# Mutating a nanobody against an Actinoalloteichus DUF2218 protein

The target was a DUF2218 domain-containing protein from Actinoalloteichus, possibly a single domain of it, and the binder was a 116-residue nanobody.

Target sequence: MTELISDHGGHESRAFVPTHRAARYAKQLTNHFGHRVDAEWHEPVGTVRFGEGGVAVLTAEEGGLRMVATAPGSEGLATVERVVGDHLLKFATQDELRVEWVRTP

Starting nanobody: QVQLVESGGGLVQPGGRLRLSCAASGFTFLFTDFQWYRQSPGTERELVAAIGFPRNKTDYGDSVKGRFTISRDNAKTTVYLEMNSLKPEDTATYYCSAEDFWDDYWGRGTQVTVSS

Here is the predicted structure of the unmutated complex.
């Protein structure tokens, strides 16, 4: 196996959220989670590590916010999806954002 | 639904040992902070021990430090309180509590009585 891309665990989900405030939200989310878990912001990327439960990577791109969740288990992945998605929507009071996660095979 | 169910309480003599269990069900164990609290009638509920997500950092009340140990078993979704060198003043109802990214949760408690 030459492609070992799952340093984040065995399960992965992705969401892209259109917004012109991607950098603001990525930084805000990363800093918020950093009060409780290991998180670091290095623009345009925030990385949030939930210990054994999983990882979220938040990338500010042109046109929107890319979010990648990984976890060793499917329940952990679902939790990362919900934690990140719920908090983004809570912070995004000026936008009508929708978060749709797509699990990758 | 989140549920916390304590067990392992009982009557024990001074100097004795007990192990309390808190079975957590319904979702997010790996993403959750857990605590043990205790309360005697007529007193305020006090923190006994805490174990934090994600690094399992522990903290203890001064009166139990060195005698009690909190731990968690992620595979069994269970939090434990090992209680050694028990004293009459440890007599209380012991409550398991949890905090995830959305809410706080409480069990209904288990009674520990330390008496001759």
């Amino acid at each position: 196996m030459t492609e070992l891309i799952s340093d984040h665990g065995g399960h992965e989900s992705r969401a892209f959220v259109p917004t012109h405030r991607a950098a603001r939200y990525a930084k805000q989310l990363t800093n918020h989670f950093g009060h409780r878990v290991d998180a670091e912001w290095h623009e345009p990327v925030g990385t949030v590590r939930f210990g054994e439960g999983g990882v979220a990577v938040l990338t500010a791109e042109e046109g929107g916010l890319r979010m990648v969740a990984t976890a060793p288990g499917s329940e952990g992945l679902a939790t990362v999806e919900r934690v990140v998605g719920d908090h983004l929507l809570k912070f995004a009071t000026q936008d009508e954002l929708r978060v749709e996660w797509v699990r990758t095979p | 639904q989140v549920q916390l169910v304590e067990s392992g309480g009982g009557l024990v003599q001074p100097g004795g040992r007990l192990r309390l269990s808190c079975a957590a069900s319904g979702f997010t164990f790996l993403f959750t902070d857990f605590q043990w609290y205790r309360q005697s009638p007529g007193t305020e509920r006090e923190l006994v021990a805490a174990i934090g997500f994600p690094r399992n950092k522990t903290d203890y009340g001064d009166s139990v430090k060195g005698r009690f140990t909190i731990s968690r078993d992620n595979a069994k979704t269970t939090v434990y309180l090992e209680m050694n060198s028990l004293k009459p003043e440890d007599t209380a109802t012991y409550y398991c509590s949890a905090e995830d990214f959305w809410d706080d949760y409480w069990g209904r408690g288990t009674q520990v009585t330390v008496s001759s």

The site spanned helices, strands and loops of the target. It included nonpolar Phe33, Val37, Phe50, Val80 and Val83, together with charged Arg36, Asp38 and Asp86. The starting binder met it with Phe31 and Asp33 from CDR1, Phe53 and Pro54 from CDR2, and Glu99 through Trp102 from CDR3, among other residues. Numbering ran sequentially along each chain, without an antibody scheme.

All structures and binding outcomes were computed rather than measured. Each trial mutated the parent, meaning the best design at that point.

## 1. G52R

Predicted binding to the target improved under G52R. Neither glycine nor arginine at this CDR2 position held a steady target contact, but binder Phe101 gained a backbone hydrogen bond to target His87. The benefit may have been indirect, perhaps because replacing a flexible glycine restrained the loop. This variant became the parent.

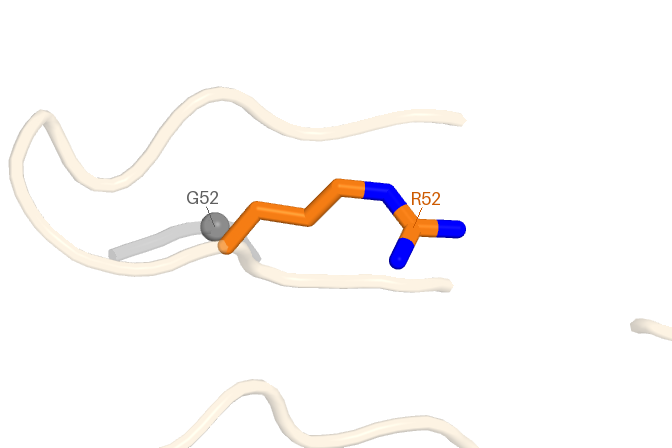
G52R, with the old side chain gray and the new one orange; target residues, blue in close-ups, were too distant to draw. Only one of the repeated predictions is pictured each time, with dashes for its possible hydrogen bonds; some don't hold up in repeat predictions, and the text doesn't count them.

## 2. T32Q

According to the structural model, T32Q greatly decreased binding. Neither residue at this CDR1 position steadily touched the target, but the binder's adjacent Phe31 lost its packing against target Gly76. The longer glutamine may have disturbed the loop that positions that ring. Thr32 was kept.

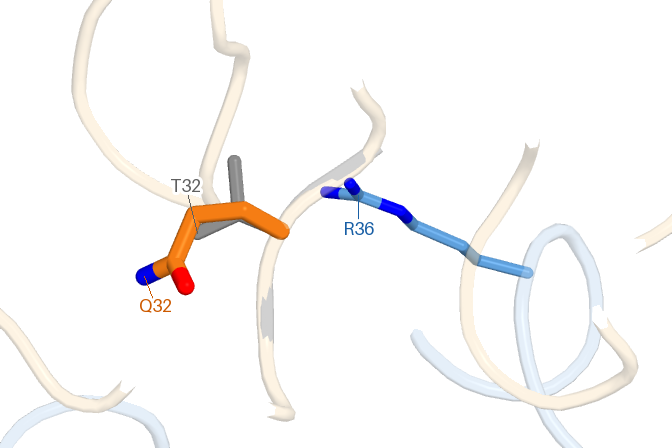
T32Q, shown with target Arg36.

## 3. F53Q

In the F53Q variant, predicted recognition of the target was far poorer. The CDR2 phenylalanine had rested against target Val37 and Phe50, and with glutamine the binder could not be placed reliably. A polar amide was probably a poor substitute for a ring on this nonpolar surface. The parent stood.

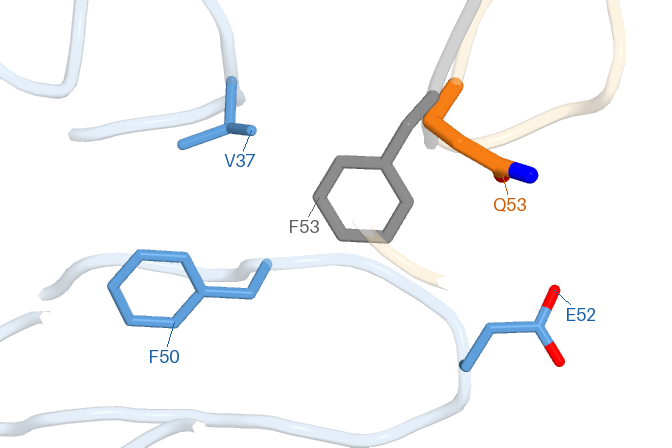
F53Q, shown with target Val37, Phe50 and Glu52.

## 4. E99R

E99R did essentially nothing to computed binding relative to the parent. The new CDR3 arginine kept the backbone hydrogen bond to target Arg36 and packed against it, although this brought like charges together. Binder Thr28 also picked up contact with target Glu75. A backbone bond needs no particular side chain, which may explain why the charge reversal was tolerated. It was not carried forward.

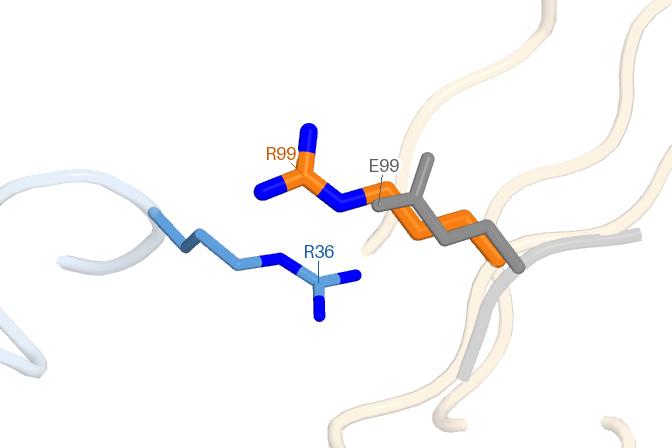
E99R, shown with target Arg36.

## 5. F31I

With F31I installed, the nanobody was predicted to be a far inferior binder. Phe31 in CDR1 had lain against target Phe50, Gly53, Gly76, Thr79 and Val80, whereas the variant had no dependable binding geometry. Isoleucine is also hydrophobic, so the ring's breadth and flatness probably mattered, as glycines leave backbone exposed for a ring to cover. Phe31 was retained.

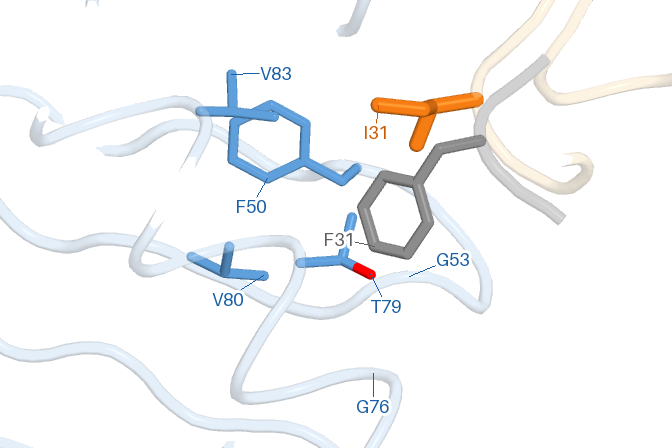
F31I, shown with target Phe50, Gly53, Gly76, Thr79, Val80 and Val83.

## 6. L30F

L30F was worth a look, because added bulk did not move predicted binding. In this parent, the CDR1 leucine touched target Glu52. Phenylalanine touched both Glu52 and Gly53, while binder Pro54 lost contact with target Val37. The gain and loss may have offset each other, and Leu30 stayed.

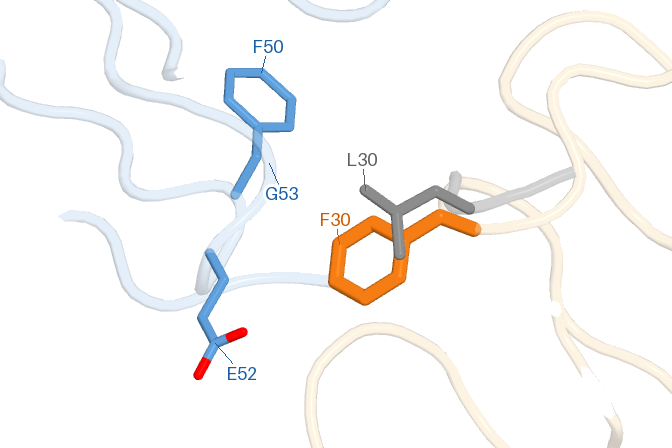
L30F, shown with target Phe50, Glu52 and Gly53.

## 7. P54S

Under P54S, modelled binding improved. The CDR2 proline had packed against target Val37 and Gly51, and serine kept only the Val37 contact. Elsewhere, binder Arg55 formed a salt bridge with target Asp38, and binder Thr28 and Leu30 reached target Glu75 and Gly53, respectively. Removing proline's backbone constraint plausibly let the neighboring arginine find its partner. The mutation was carried forward.

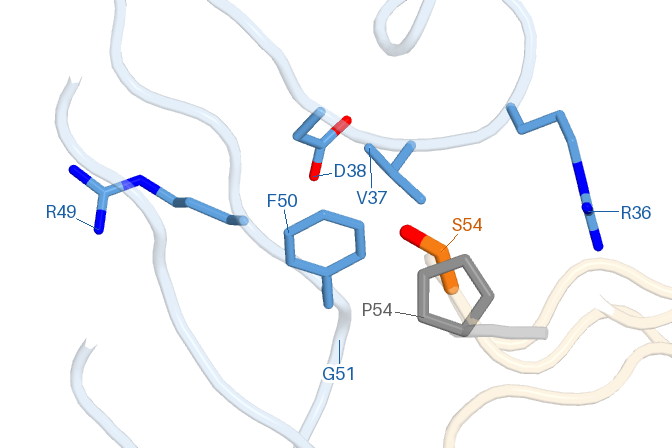
P54S, shown with target residues including Val37, Asp38 and Gly51.

## 8. D100E

The structural model indicated that D100E decreased binding. Both acids at this CDR3 position made a backbone hydrogen bond to target Arg36, though binder Thr28 lost contact with target Glu75. The local contacts did not explain the cost of one extra methylene. Asp100 remained.

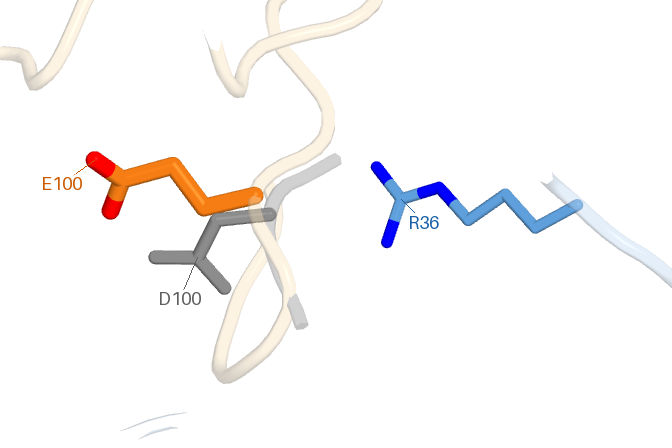
D100E, shown with target Arg36.

## 9. L30F

In the L30F variant of the Ser54 parent, predicted recognition was poorer. Leucine had been resting on target Gly53, whereas phenylalanine only grazed target Phe50, and binder Thr28 lost a hydrogen bond to target Thr79. The same mutation had been neutral in trial 6, suggesting that the fit after P54S accommodated the ring less easily. It was dropped.

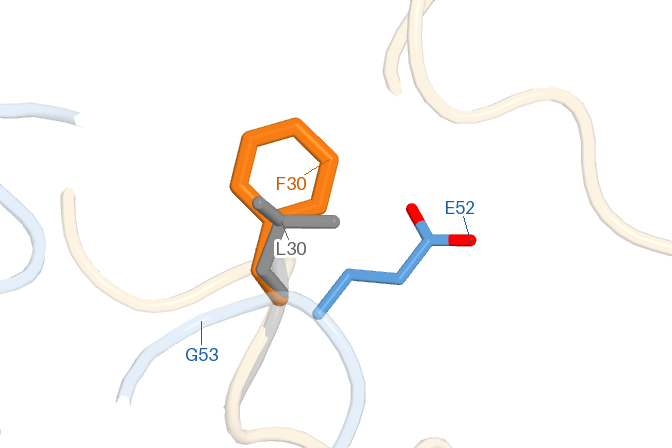
L30F, shown with target Glu52 and Gly53.

## 10. W102D

Relative to the parent, W102D reduced computed binding. The CDR3 tryptophan had packed against target Arg82 and Val83 and hydrogen-bonded to target Asp86, while aspartate made no lasting contact. A short carboxylate offers neither the indole's surface nor its hydrogen-bond donor, and it may have been repelled by Asp86. Trp102 was kept.

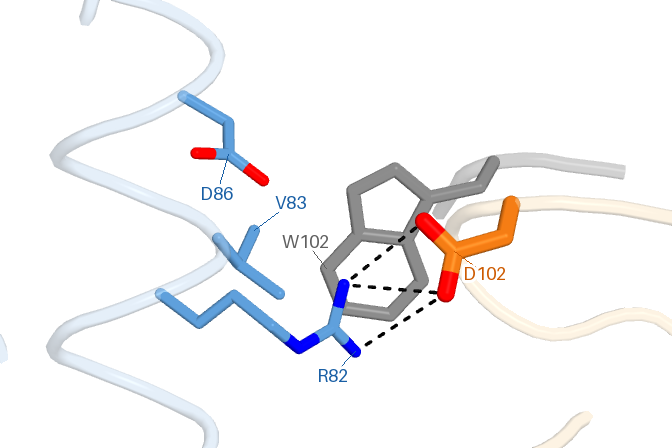
W102D, shown with target Arg82, Val83 and Asp86.

## 11. D33A and F101M

With D33A and F101M installed, the nanobody was expected to be a much weaker binder. Alanine removed the CDR1 salt bridge to target Arg36. Methionine kept the phenylalanine's packing against target Phe33, Arg36, Phe50 and Val83, added Val37, and met His87 through a backbone hydrogen bond instead of packing.

Binder Glu99 gained a salt bridge to target Arg36, and binder Trp102 reached target His87. However, binder Thr28 let go of target Glu75 and Thr79, and binder Ser54 left target Val37. The new contacts apparently did not compensate, though this trial could not divide the loss between the mutations. Neither was kept.

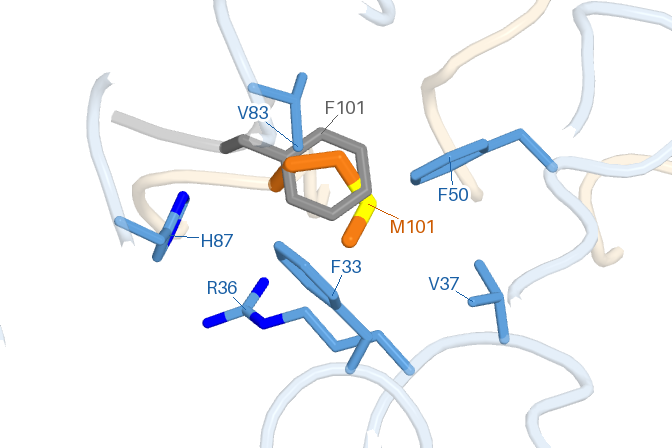
F101M, shown with target Phe33, Arg36, Val37, Phe50, Val83 and His87.

## 12. F31K and E99D

The pairing of F31K and E99D deserved a look, because it severely impaired predicted binding. Binder Phe31 had covered the patch around target Phe50 and Val80, and binder Glu99 had engaged target Arg36, but the variant yielded no trustworthy complex. Placing a charge on that largely nonpolar patch was a likely cause, although E99D may have contributed. The parent was unchanged.

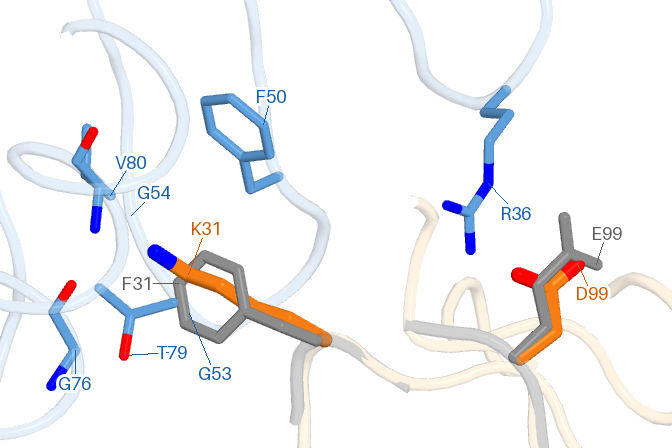
F31K and E99D laid onto the earlier design's pose, with target residues including Arg36, Phe50, Thr79 and Val80.

## 13. R55Y and E99D

Under R55Y and E99D, predicted binding was impaired. Tyrosine replaced the CDR2 salt bridge to target Asp38 with a hydrogen bond and packing. Binder Asp99 kept the backbone bond to target Arg36 but no longer packed against it. Either the lost charge pair or the shorter acid could have been responsible, and both mutations were set aside.

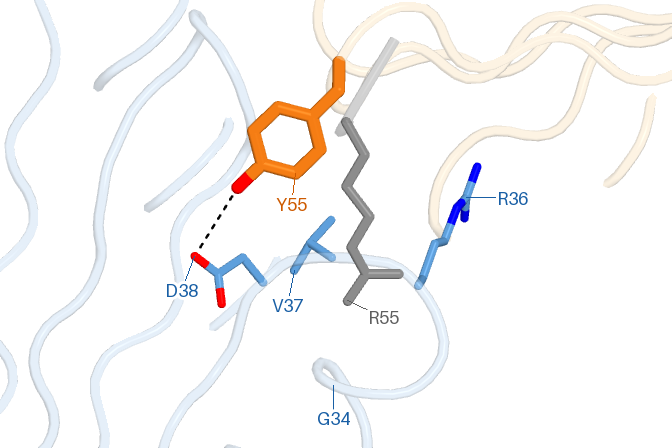
R55Y, shown with target Gly34, Arg36, Val37 and Asp38.

## 14. D33R and R55K

According to the model, D33R with R55K sharply decreased binding. Neither new residue held a target contact, so the salt bridges to target Arg36 and Asp38 disappeared. Binder Thr28 and Glu99 lost their hydrogen bonds to target Thr79 and Arg36, and binder Phe53 came off target Phe50. Arginine may have repelled target Arg36, while lysine may have lacked the reach for Asp38. The pair was discarded.

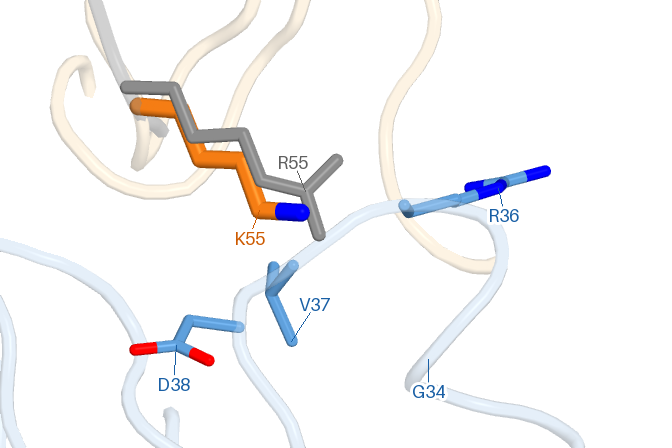
R55K, shown with target Gly34, Arg36, Val37 and Asp38.

## 15. T32V and S54V

In the variant with T32V and S54V, predicted recognition was better. Binder Val32, like threonine, had no steady target contact. Binder Val54 kept serine's contact with target Val37, and binder Phe53 gained packing against target Gly51. Valine at 54 may have suited its nonpolar partner, while valine at 32 preserved threonine's compact, branched shape, unlike glutamine. Neither mutation was tested alone, so neither could take the credit. Both entered the parent.

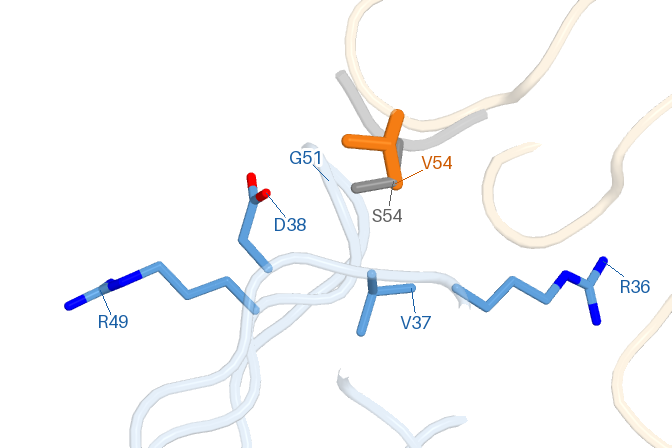
S54V, shown with target Arg36, Val37, Asp38, Arg49 and Gly51.

## 16. D33A

D33A alone reduced modelled binding relative to the parent. Alanine made no steady contact in place of the salt bridge to target Arg36. Binder Glu99 also lost its backbone bond to that arginine, and binder Phe53 left target Gly51, although binder Leu30 reached target Glu52. The aspartate may have helped hold Arg36 in position for CDR3, and it was retained.

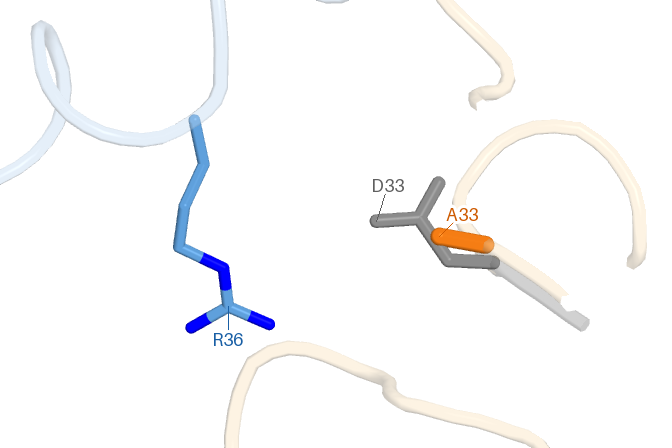
D33A, shown with target Arg36.

## 17. F101W and W102Y

With F101W and W102Y installed, the nanobody was predicted to be an inferior binder. Its Trp101 kept the phenylalanine's packing partners and added target Val37 and His87, but lost the backbone bond to His87. Its Tyr102 hydrogen-bonded to and leaned on target Asp86, giving up target Arg82 and Val83. Aromatic character alone seemed insufficient, though the two effects were not separated. The parent stood.

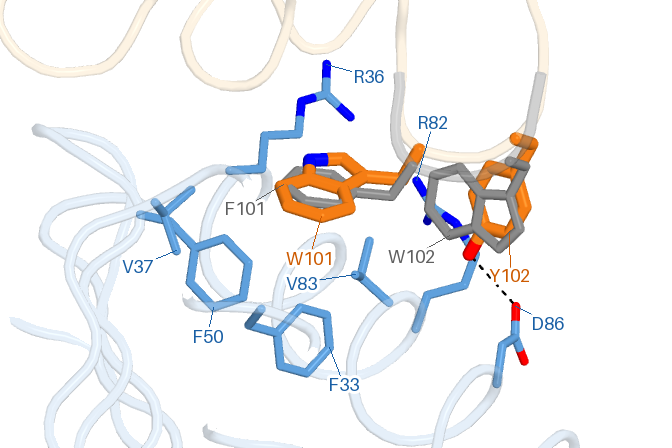
F101W and W102Y, shown with target Phe33, Arg36, Val37, Phe50, Arg82, Val83 and Asp86.

## 18. D33Y

D33Y merited a look, because it greatly impaired computed binding. It removed the acid that had paired with target Arg36, and the binder's placement became uncertain. The drop was larger than with alanine, suggesting that the ring added crowding to the loss of charge. Asp33 stayed.

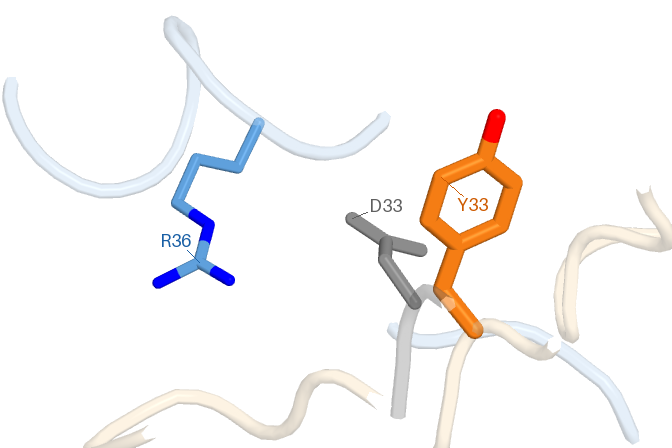
D33Y, shown with target Arg36.

## The resulting design

The best design came from trial 15 and differed from the start by T32V, G52R and P54V, the last reached through serine. It was predicted to bind far better than the starting nanobody, and its interface was modelled with confidence.

Final nanobody: QVQLVESGGGLVQPGGRLRLSCAASGFTFLFVDFQWYRQSPGTERELVAAIRFVRNKTDYGDSVKGRFTISRDNAKTTVYLEMNSLKPEDTATYYCSAEDFWDDYWGRGTQVTVSS

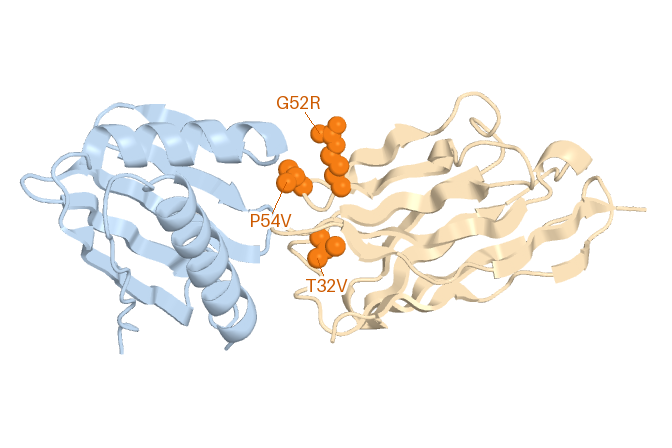
The final complex, with the target pale blue, the binder pale orange and the side chains that differ from the start as orange spheres.

## What this target wants from a binder

The predictions favored aromatic side chains on the target's nonpolar surface. Binder Phe31, Phe53 and Phe101 gathered around target Phe50, while binder Trp102 covered target Arg82 and Val83 and hydrogen-bonded to Asp86. They also favored complementary charges, with binder Asp33 facing target Arg36 and, on less direct evidence, binder Arg55 facing target Asp38.

Around those binder anchors, the preferred combination was arginine at 52, a small residue other than proline at 54 and a compact, branched one at 32. Positions 99 and 100 both made backbone bonds to target Arg36, yet 99 tolerated arginine while 100 preferred aspartate to glutamate.

The predictions argued against replacing the binder's rings at 31, 53 or 102 with nonaromatic residues, removing the acid at 33, or putting glutamine at 32. Phenylalanine at 30 was neutral at best, and its effect depended on the parent.